# Designing an antibody against a DUF5615 protein

The target is a bacterial DUF5615 domain-containing protein, possibly just one domain of it. Its site combines hydrophobic helix surfaces with strands and loops rich in arginine and lysine.

Target sequence: MNLRFLIDEDLPRSTAKMLAASGYGALDVRDIGLRGAKDREIFAYACQRNTVIVTADIGFASLGYLSFVSHAGIILLRLPAGISIKETNEILLLALRNLSGKEIANNIIVVDQRKIRIRRRKVR

Starting antibody Fv: VH: EVQLVESGGGLVQPGGSLRLSCAASGYTSSHFDANWVRQAPGKGLEWVGWISNFMDSETYAADFKRRFTFSLDTSKSTAYLQMNSLRAEDTAVYYCAKDLTDSDLDDDPGEVWGQGTLVTVSS VL: DIQMTQSPSSLSASVGDRVTITCSASQDISIFLNWYQQKPGKAPKVLIYFMDSLESGVPSRFSGSGSGTDFTLTISSLQPEDFATYYCQQDWGDHDTFGQGTKVEIK

Co-folded model of the target and the binder:
């Protein structure tokens, strides 16, 4: 099963294009009428369409209900200030090569220049 | 199972140098990172810094960046801490730690720590 | 650097007690707060990462909570094996930092 991604507006427009060129389904929130949408709205859209959110917005990590709601996963990029668009896209691809859909689903994946970390959804 | 073993500690005079090693066993990934943390006798934990080949980067706590240098030898699954210009206040047990969250193991322990190696800086 | 202040520095409690340890950050660190346990003569062991996520194999009597700058580790029913020193640690900033530790003694 191919992963499908929803790219938040705080990431480069080229990110969705790069994922598509790599064989994934990918949409940018700016191309589907979600520019300026709140994190909850983006999350609801992604859940409805079984898509993985890719974002640099720390607010997604703080959504209290994420631990109790099924979702396709969230990839949070915490990258250094001044990082290039090219480096951002390369890091995302590197992270995806090291992750399975099973590891992503229902979890928050935190990617920085050091490593990939997984915040696992609590099981009720 | 992944294990970390620190080595290279010992007694050194002020102004001297030591190189600590952190050897990982049971680890087969091409991605390798190491955190270095120290603990002076009777004191709390103090972060020294980290090195990673994920994006070939490293970061040092401010007190150490001029005197300490990290390196990796991924062919030996080993991280190194080169300590120069040692001072009495550098006396501590030095730990390395590695995050295993990118492992395929079902019973992944997450973060693994070595037992530590004692560095004593005394005249 | 982000300073982490733990409270209390030490406490004594009986088996079965609820124990609460707090950690305050000098700035908002979101959920980027970890809790460690260290027993005498041993290396630290991570208990909780990302504020409230239990590490694999950690008993469910341990829990974490908090928001932004103020964080709490709770042991719901203290067991004999839980006497140790506990540290919070942030990894939000460029430099990680630890709290000064909280020693938990039985009795």

Numbering is sequential along each chain; binder residues carry VH or VL, and unprefixed residues are the target's. All structures and binding outcomes here come from computation, not experiment.

## Around the basic strand

What happens with VH Asp33 to Ala, VH Phe54 to Ile and VL Phe32 to Gln? The aspartate grazes Lys115, the VH ring covers Leu94 and Val111 through Ile116, and the VL ring meets Ile58, Arg78, Val110 and Arg117.

Computed binding falls sharply. In a shifted pose, alanine makes no lasting contact, isoleucine only skims the surface, and glutamine hydrogen-bonds to Arg78. Lost aromatic packing is a likely cause.

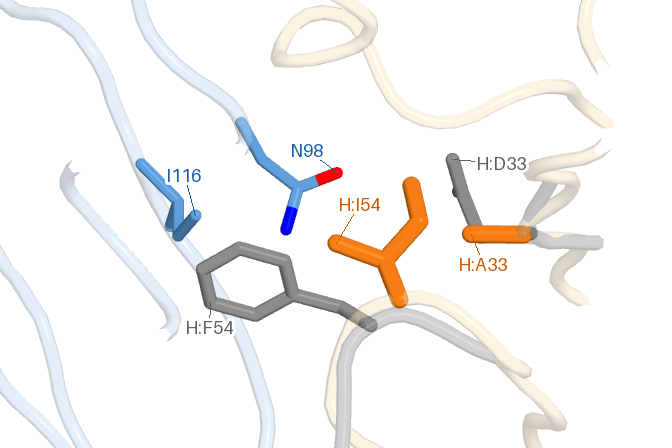
VH Phe54 to Ile and VH Asp33 to Ala near Asn98 and Ile116, with the old binder overlaid on the new pose (old side chains gray, new orange, target blue). The close-ups each come from a single predicted structure, whose polar contacts are dashed; the text counts only contacts that most of the models share.

How do VH Leu100 to Asp, VL Ser53 to Glu and VL Asp96 to Gln fare? Leucine has no steady partner, serine brushes Arg119 and Arg120, and the VL aspartate pairs with Arg114.

The variant outperforms the start in silico and becomes the incumbent. Glutamate's length and charge suit its new salt bridge to Arg119, which probably helps. Glutamine barely reaches Arg114, but the pose shifts and VH Asp33 takes over that bridge. VH Asp100 stays unengaged.

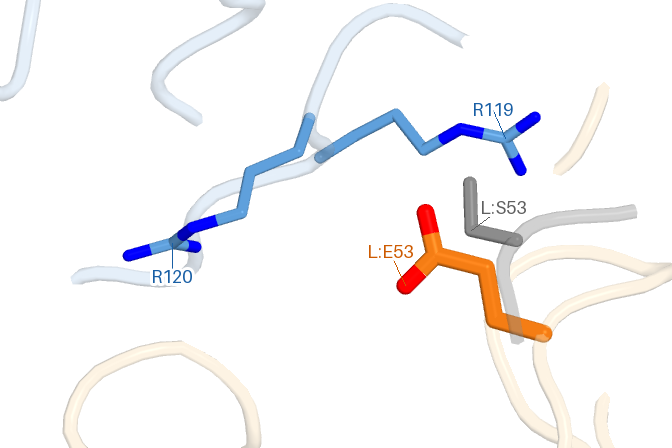
VL Ser53 to Glu beside Arg119 and Arg120.

What follows from VH Phe54 to Arg, VL Asp28 to Lys and VL Gly93 to Arg? The ring covers Leu94 and Gln113 through Ile116; aspartate grazes Ile58, and glycine Arg78.

Computed binding goes down, in a different pose. VH Arg54 pairs with Glu103, the lysine finds no partner, and VL Arg93 forms hydrogen bonds but sits near Arg78's like charge. Added positive charge probably suits this basic surface poorly.

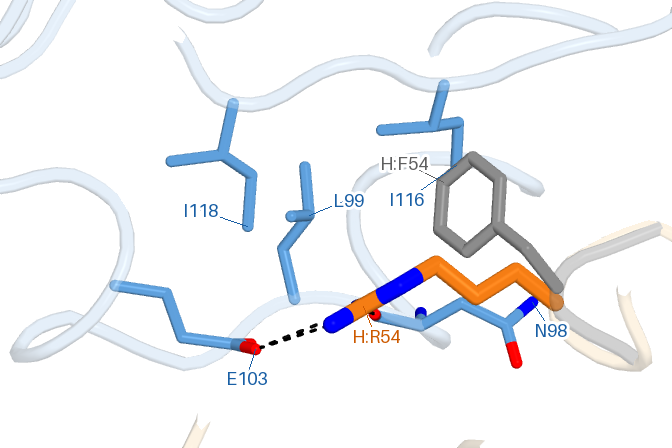
VH Phe54 to Arg near Asn98, Glu103 and Ile116, old binder overlaid on the new pose.

What about VH Ser57 to Gly, VL Ile31 to Val and VL Asp52 to Glu? Serine hydrogen-bonds to Gln113's backbone, isoleucine rests on Arg119, and aspartate bridges Arg119 and Lys122.

This set underperforms heavily in silico. Glycine leaves Gln113, valine lies against Ala61 and Ser62, and glutamate loses both bridges. Keeping the charge is apparently insufficient when side-chain geometry changes.

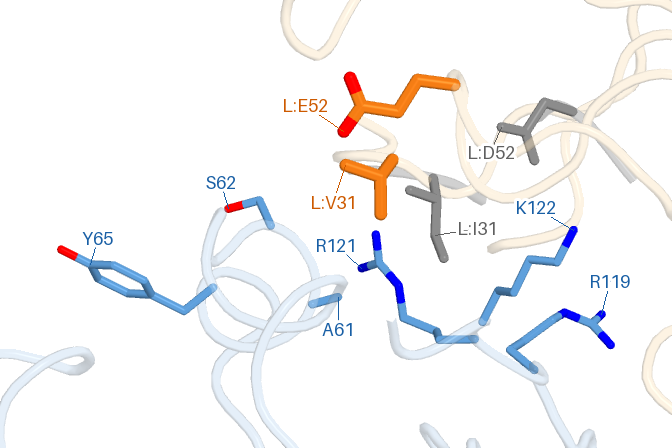
VL Ile31 to Val and VL Asp52 to Glu near Ala61, Ser62, Arg119 and Lys122.

## The flanking helices and nearby arginines

What comes of VH Met55 to Phe, VL Ser30 to Ala and VL Trp92 to Leu? Methionine touches Ile91, Leu94 and Gln113; serine, Ile58 and Ser62; tryptophan, Ile58, Leu76 and Arg78.

Computed binding goes up, and all three substitutions carry forward. Phenylalanine keeps methionine's packing partners and adds Asp112, while alanine and leucine both meet Ile58. The ring may fit the hydrophobic helix face better, though this round cannot apportion credit.

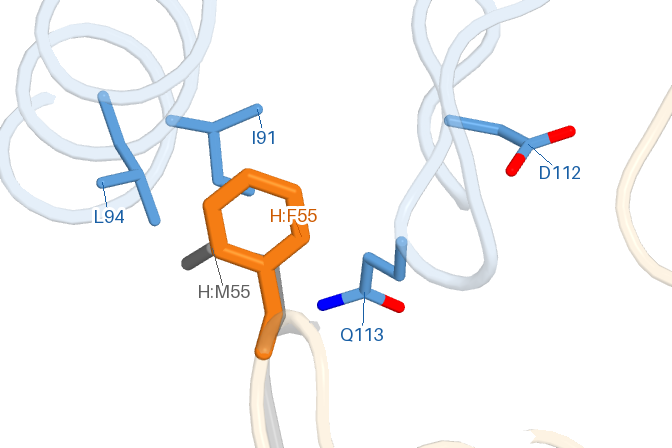
VH Met55 to Phe among Ile91, Leu94, Asp112 and Gln113.

Where do VH Asp33 to Glu, VL Phe32 to Ile and VL Asp91 to Tyr lead? The aspartates pair with Arg114 and Arg117 respectively; the ring contacts Leu76, Val110 and Arg117.

The result is a large drop in computed binding. Both salt bridges give way to simple packing, and isoleucine scarcely reaches Leu76 and Val110. Losing the broad ring again looks costly.

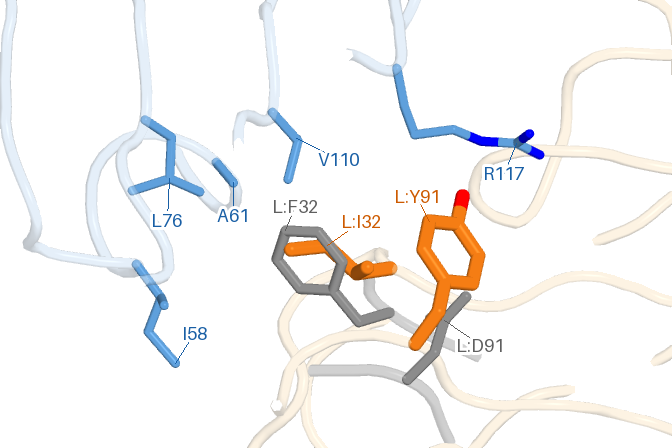
VL Phe32 to Ile and VL Asp91 to Tyr near Leu76, Val110 and Arg117.

What if those partners of Arg114 and Arg117 change differently, VH Asp33 to Leu and VL Asp91 to Asn?

Computed binding holds roughly steady, and the incumbent stays. Leucine lies against Arg114, asparagine hydrogen-bonds to Arg117, and VH Asp99 gains a bridge to Lys115. The two charges seem dispensable when other contacts compensate.

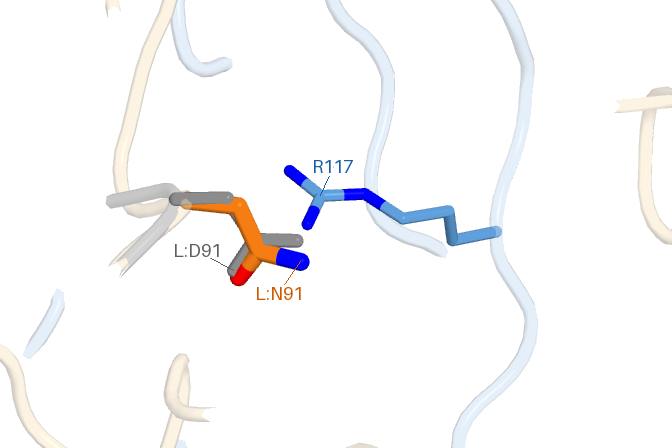
VL Asp91 to Asn beside Arg117.

How does the design respond to VH Phe55 to Trp, VL Ile31 to Arg and VL Asp52 to Glu? Phenylalanine contacts Ile91, Leu94, Asp112 and Gln113; isoleucine, Ala61 and Arg119; aspartate, Arg119 and Lys122.

It underperforms by a wide margin in silico. No reliable pose emerges, so contacts cannot explain why.

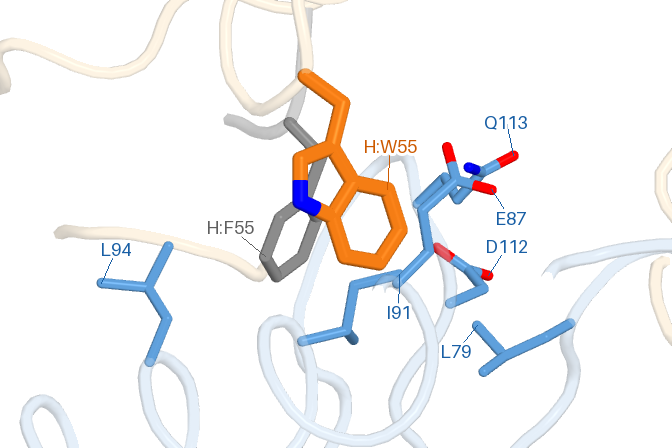
VH Phe55 to Trp near Ile91, Leu94 and Gln113, variant overlaid on the earlier pose.

What does reverting VL Glu53 to Ser, VL Leu92 to Trp and VL Gln96 to Asp do? Glutamate pairs with Arg119, leucine meets Ile58 and Arg78, and glutamine brushes Arg114.

Computed binding drops steeply. Aspartate regains its Arg114 bridge and tryptophan covers Ile58 and Arg78, but serine hardly reaches Arg119, and VH Phe55 leaves Leu94. Those losses plausibly outweigh the gains.

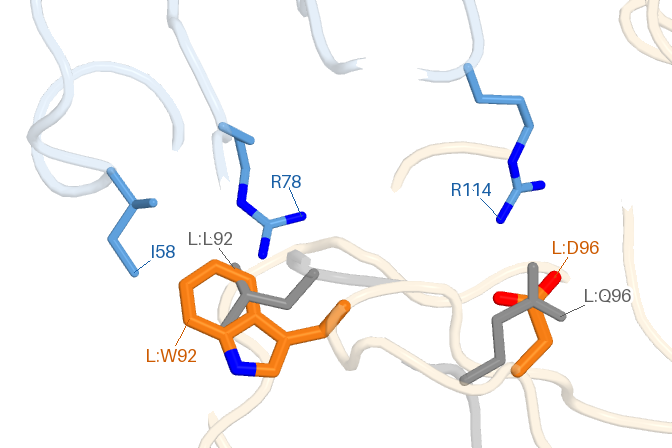
VL Leu92 to Trp and VL Gln96 to Asp with Ile58, Arg78 and Arg114.

And VH Asp33 to Gln, VH Asp107 to Thr and VL Leu92 to Trp? The first aspartate pairs with Arg114, the second grazes Arg120, and leucine rests on Ile58.

The variant greatly underperforms the incumbent in silico. Glutamine turns to Ile116, threonine lacks a partner, and tryptophan adds packing against Arg78. The pose shifts and VH Ser52 loses Arg114, which may contribute.

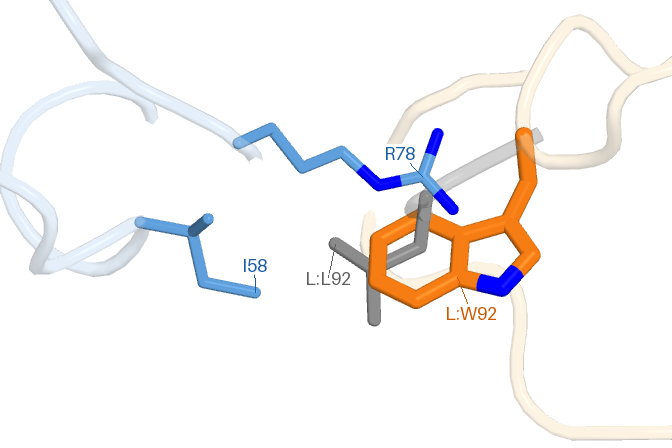
VL Leu92 to Trp beside Ile58 and Arg78.

## The surface between Leu94 and Ile118

What results from VH Asp107 to Tyr with VL Leu92 to Asp? The existing aspartate brushes Arg120; leucine touches Ile58 and hydrogen-bonds to Arg78 through its backbone.

Computed binding rises, giving a new incumbent. Tyrosine settles against Leu99 and Ile116 through Ile118, hydrogen-bonding to Asn98's backbone and pairing main chains with Ile118. VH Asp108 gains a bridge to Arg120. Since VL Asp92 only grazes Arg78, the VH loop is the likelier contributor.

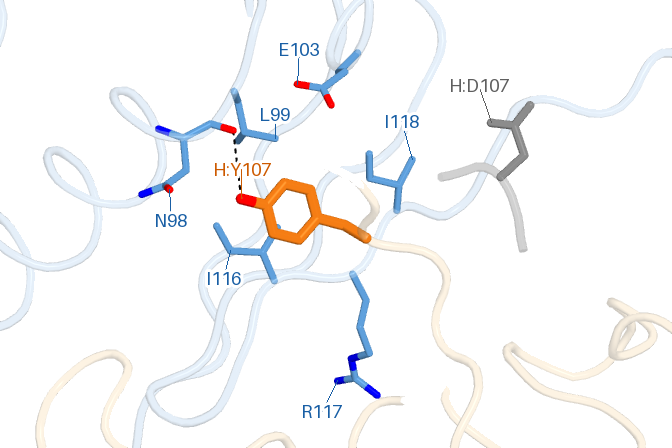
VH Asp107 to Tyr near Asn98, Leu99 and Ile118, old binder overlaid on the new pose.

How do VH Phe54 to Ile, VH Pro109 to Trp and VL Asp92 to Gln compare? Phenylalanine spans Leu94 and Arg114 through Ile116, proline touches Arg117, and aspartate skims Arg78.

They underperform in silico. Tryptophan keeps Arg117 and glutamine's backbone bonds to Arg78, but isoleucine loses Leu94 and Lys115. Its short, branched shape may cover too little.

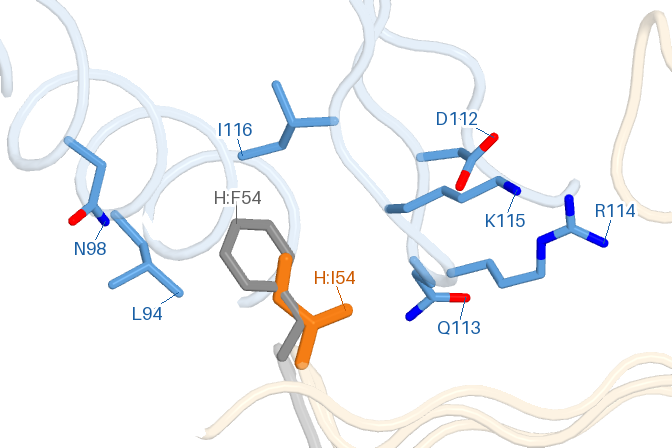
VH Phe54 to Ile near Leu94, Arg114, Lys115 and Ile116.

What changes with VH Phe55 to Tyr, VH Tyr107 to Asp and VH Pro109 to Gly? Phenylalanine meets Ile91, Leu94 and Gln113; the existing tyrosine, Asn98, Leu99 and Ile116 through Ile118; proline, Arg117.

Computed binding is about level, so the incumbent remains. Aspartate and glycine disengage, while VH Tyr55 contacts Glu87 and Ile91 and hydrogen-bonds to Glu90, perhaps offsetting the loss.

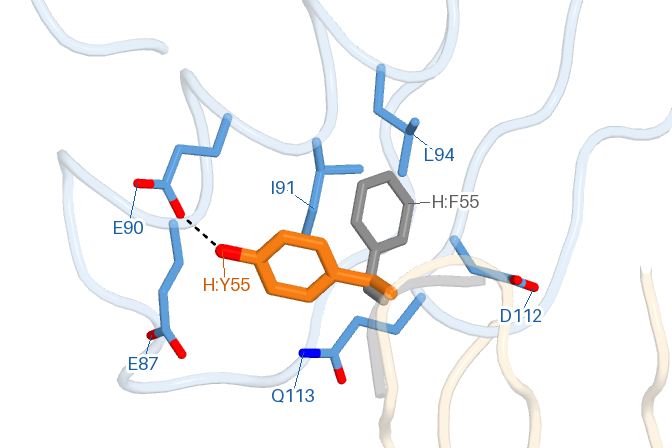
VH Phe55 to Tyr near Glu87, Glu90 and Ile91.

What of VH Ser52 to Arg, VH Tyr107 to Phe and VH Asp108 to Ser? Serine and tyrosine hydrogen-bond to the backbone, at Arg114 and at Asn98 and Ile118 respectively; aspartate pairs with Arg120.

Computed binding goes far down. Arginine bonds to the Gln113 and Arg114 backbone, but phenylalanine loses tyrosine's hydrogen bonds, the Arg120 bridge disappears, and VH Phe54 leaves Arg114 and Lys115. The previous round tolerates similar losses at VH 107 and 108, so the bulky arginine or missing compensation may matter.

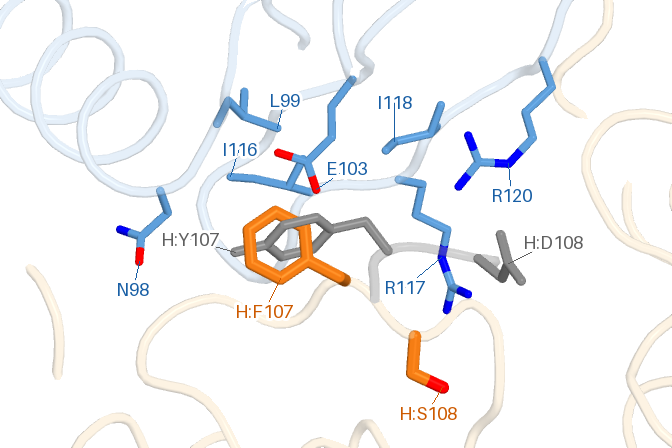
VH Tyr107 to Phe and VH Asp108 to Ser near Asn98, Ile118 and Arg120.

What is the effect of VH His31 to Tyr with VH Phe54 to Met? Histidine has no stable partner; phenylalanine spans Leu94 and Arg114 through Ile116.

The pair roughly matches the incumbent in silico and is not kept. Tyrosine hydrogen-bonds to Asn98, possibly compensating for flexible methionine retaining only Lys115 and Ile116.

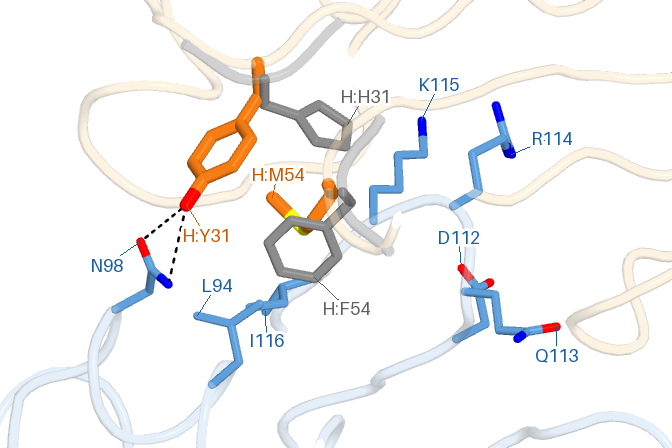
VH Phe54 to Met and VH His31 to Tyr near Asn98, Lys115 and Ile116.

## The whole interface

The best design far outperforms the start in silico. It carries VH Met55 to Phe, VH Leu100 to Asp, VH Asp107 to Tyr, VL Ser30 to Ala, VL Ser53 to Glu, VL Trp92 to Asp and VL Asp96 to Gln.

Its sequence: VH: EVQLVESGGGLVQPGGSLRLSCAASGYTSSHFDANWVRQAPGKGLEWVGWISNFFDSETYAADFKRRFTFSLDTSKSTAYLQMNSLRAEDTAVYYCAKDDTDSDLDYDPGEVWGQGTLVTVSS VL: DIQMTQSPSSLSASVGDRVTITCSASQDIAIFLNWYQQKPGKAPKVLIYFMDELESGVPSRFSGSGSGTDFTLTISSLQPEDFATYYCQQDDGDHQTFGQGTKVEIK

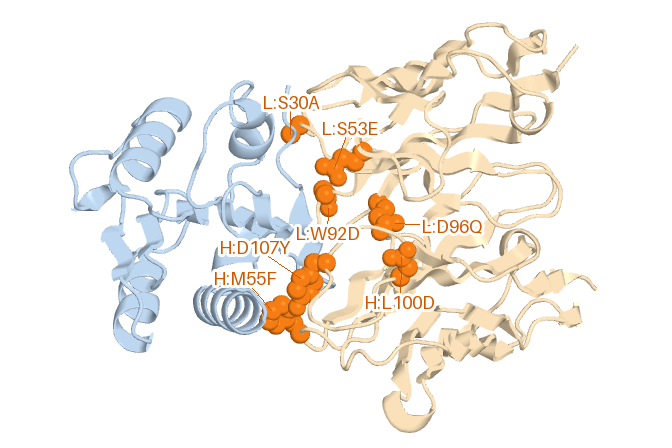
The final complex, target pale blue and binder pale orange, with side chains that differ from the start as orange spheres.

The predictions favor aromatic packing bordered by well-placed acids, although grouped substitutions leave each position's role an inference. They favor phenylalanine at VL 32 over Ile58, Leu76 and Val110, and at VH 54 and 55 around Leu94. VH Tyr107 adds packing and backbone hydrogen bonds along the strand. Methionine at VH 54, or loss of that tyrosine, appears tolerable alongside new contacts elsewhere.

The preferred acids are VL Asp52 and VL Glu53, facing Arg119 and Lys122; the charges at VH 33 and VL 91 look more negotiable. The predictions argue against smaller residues at VL 32, isoleucine at VH 54, glutamate at VL 52, tryptophan at VL 92, and extra positive charge near this already basic site.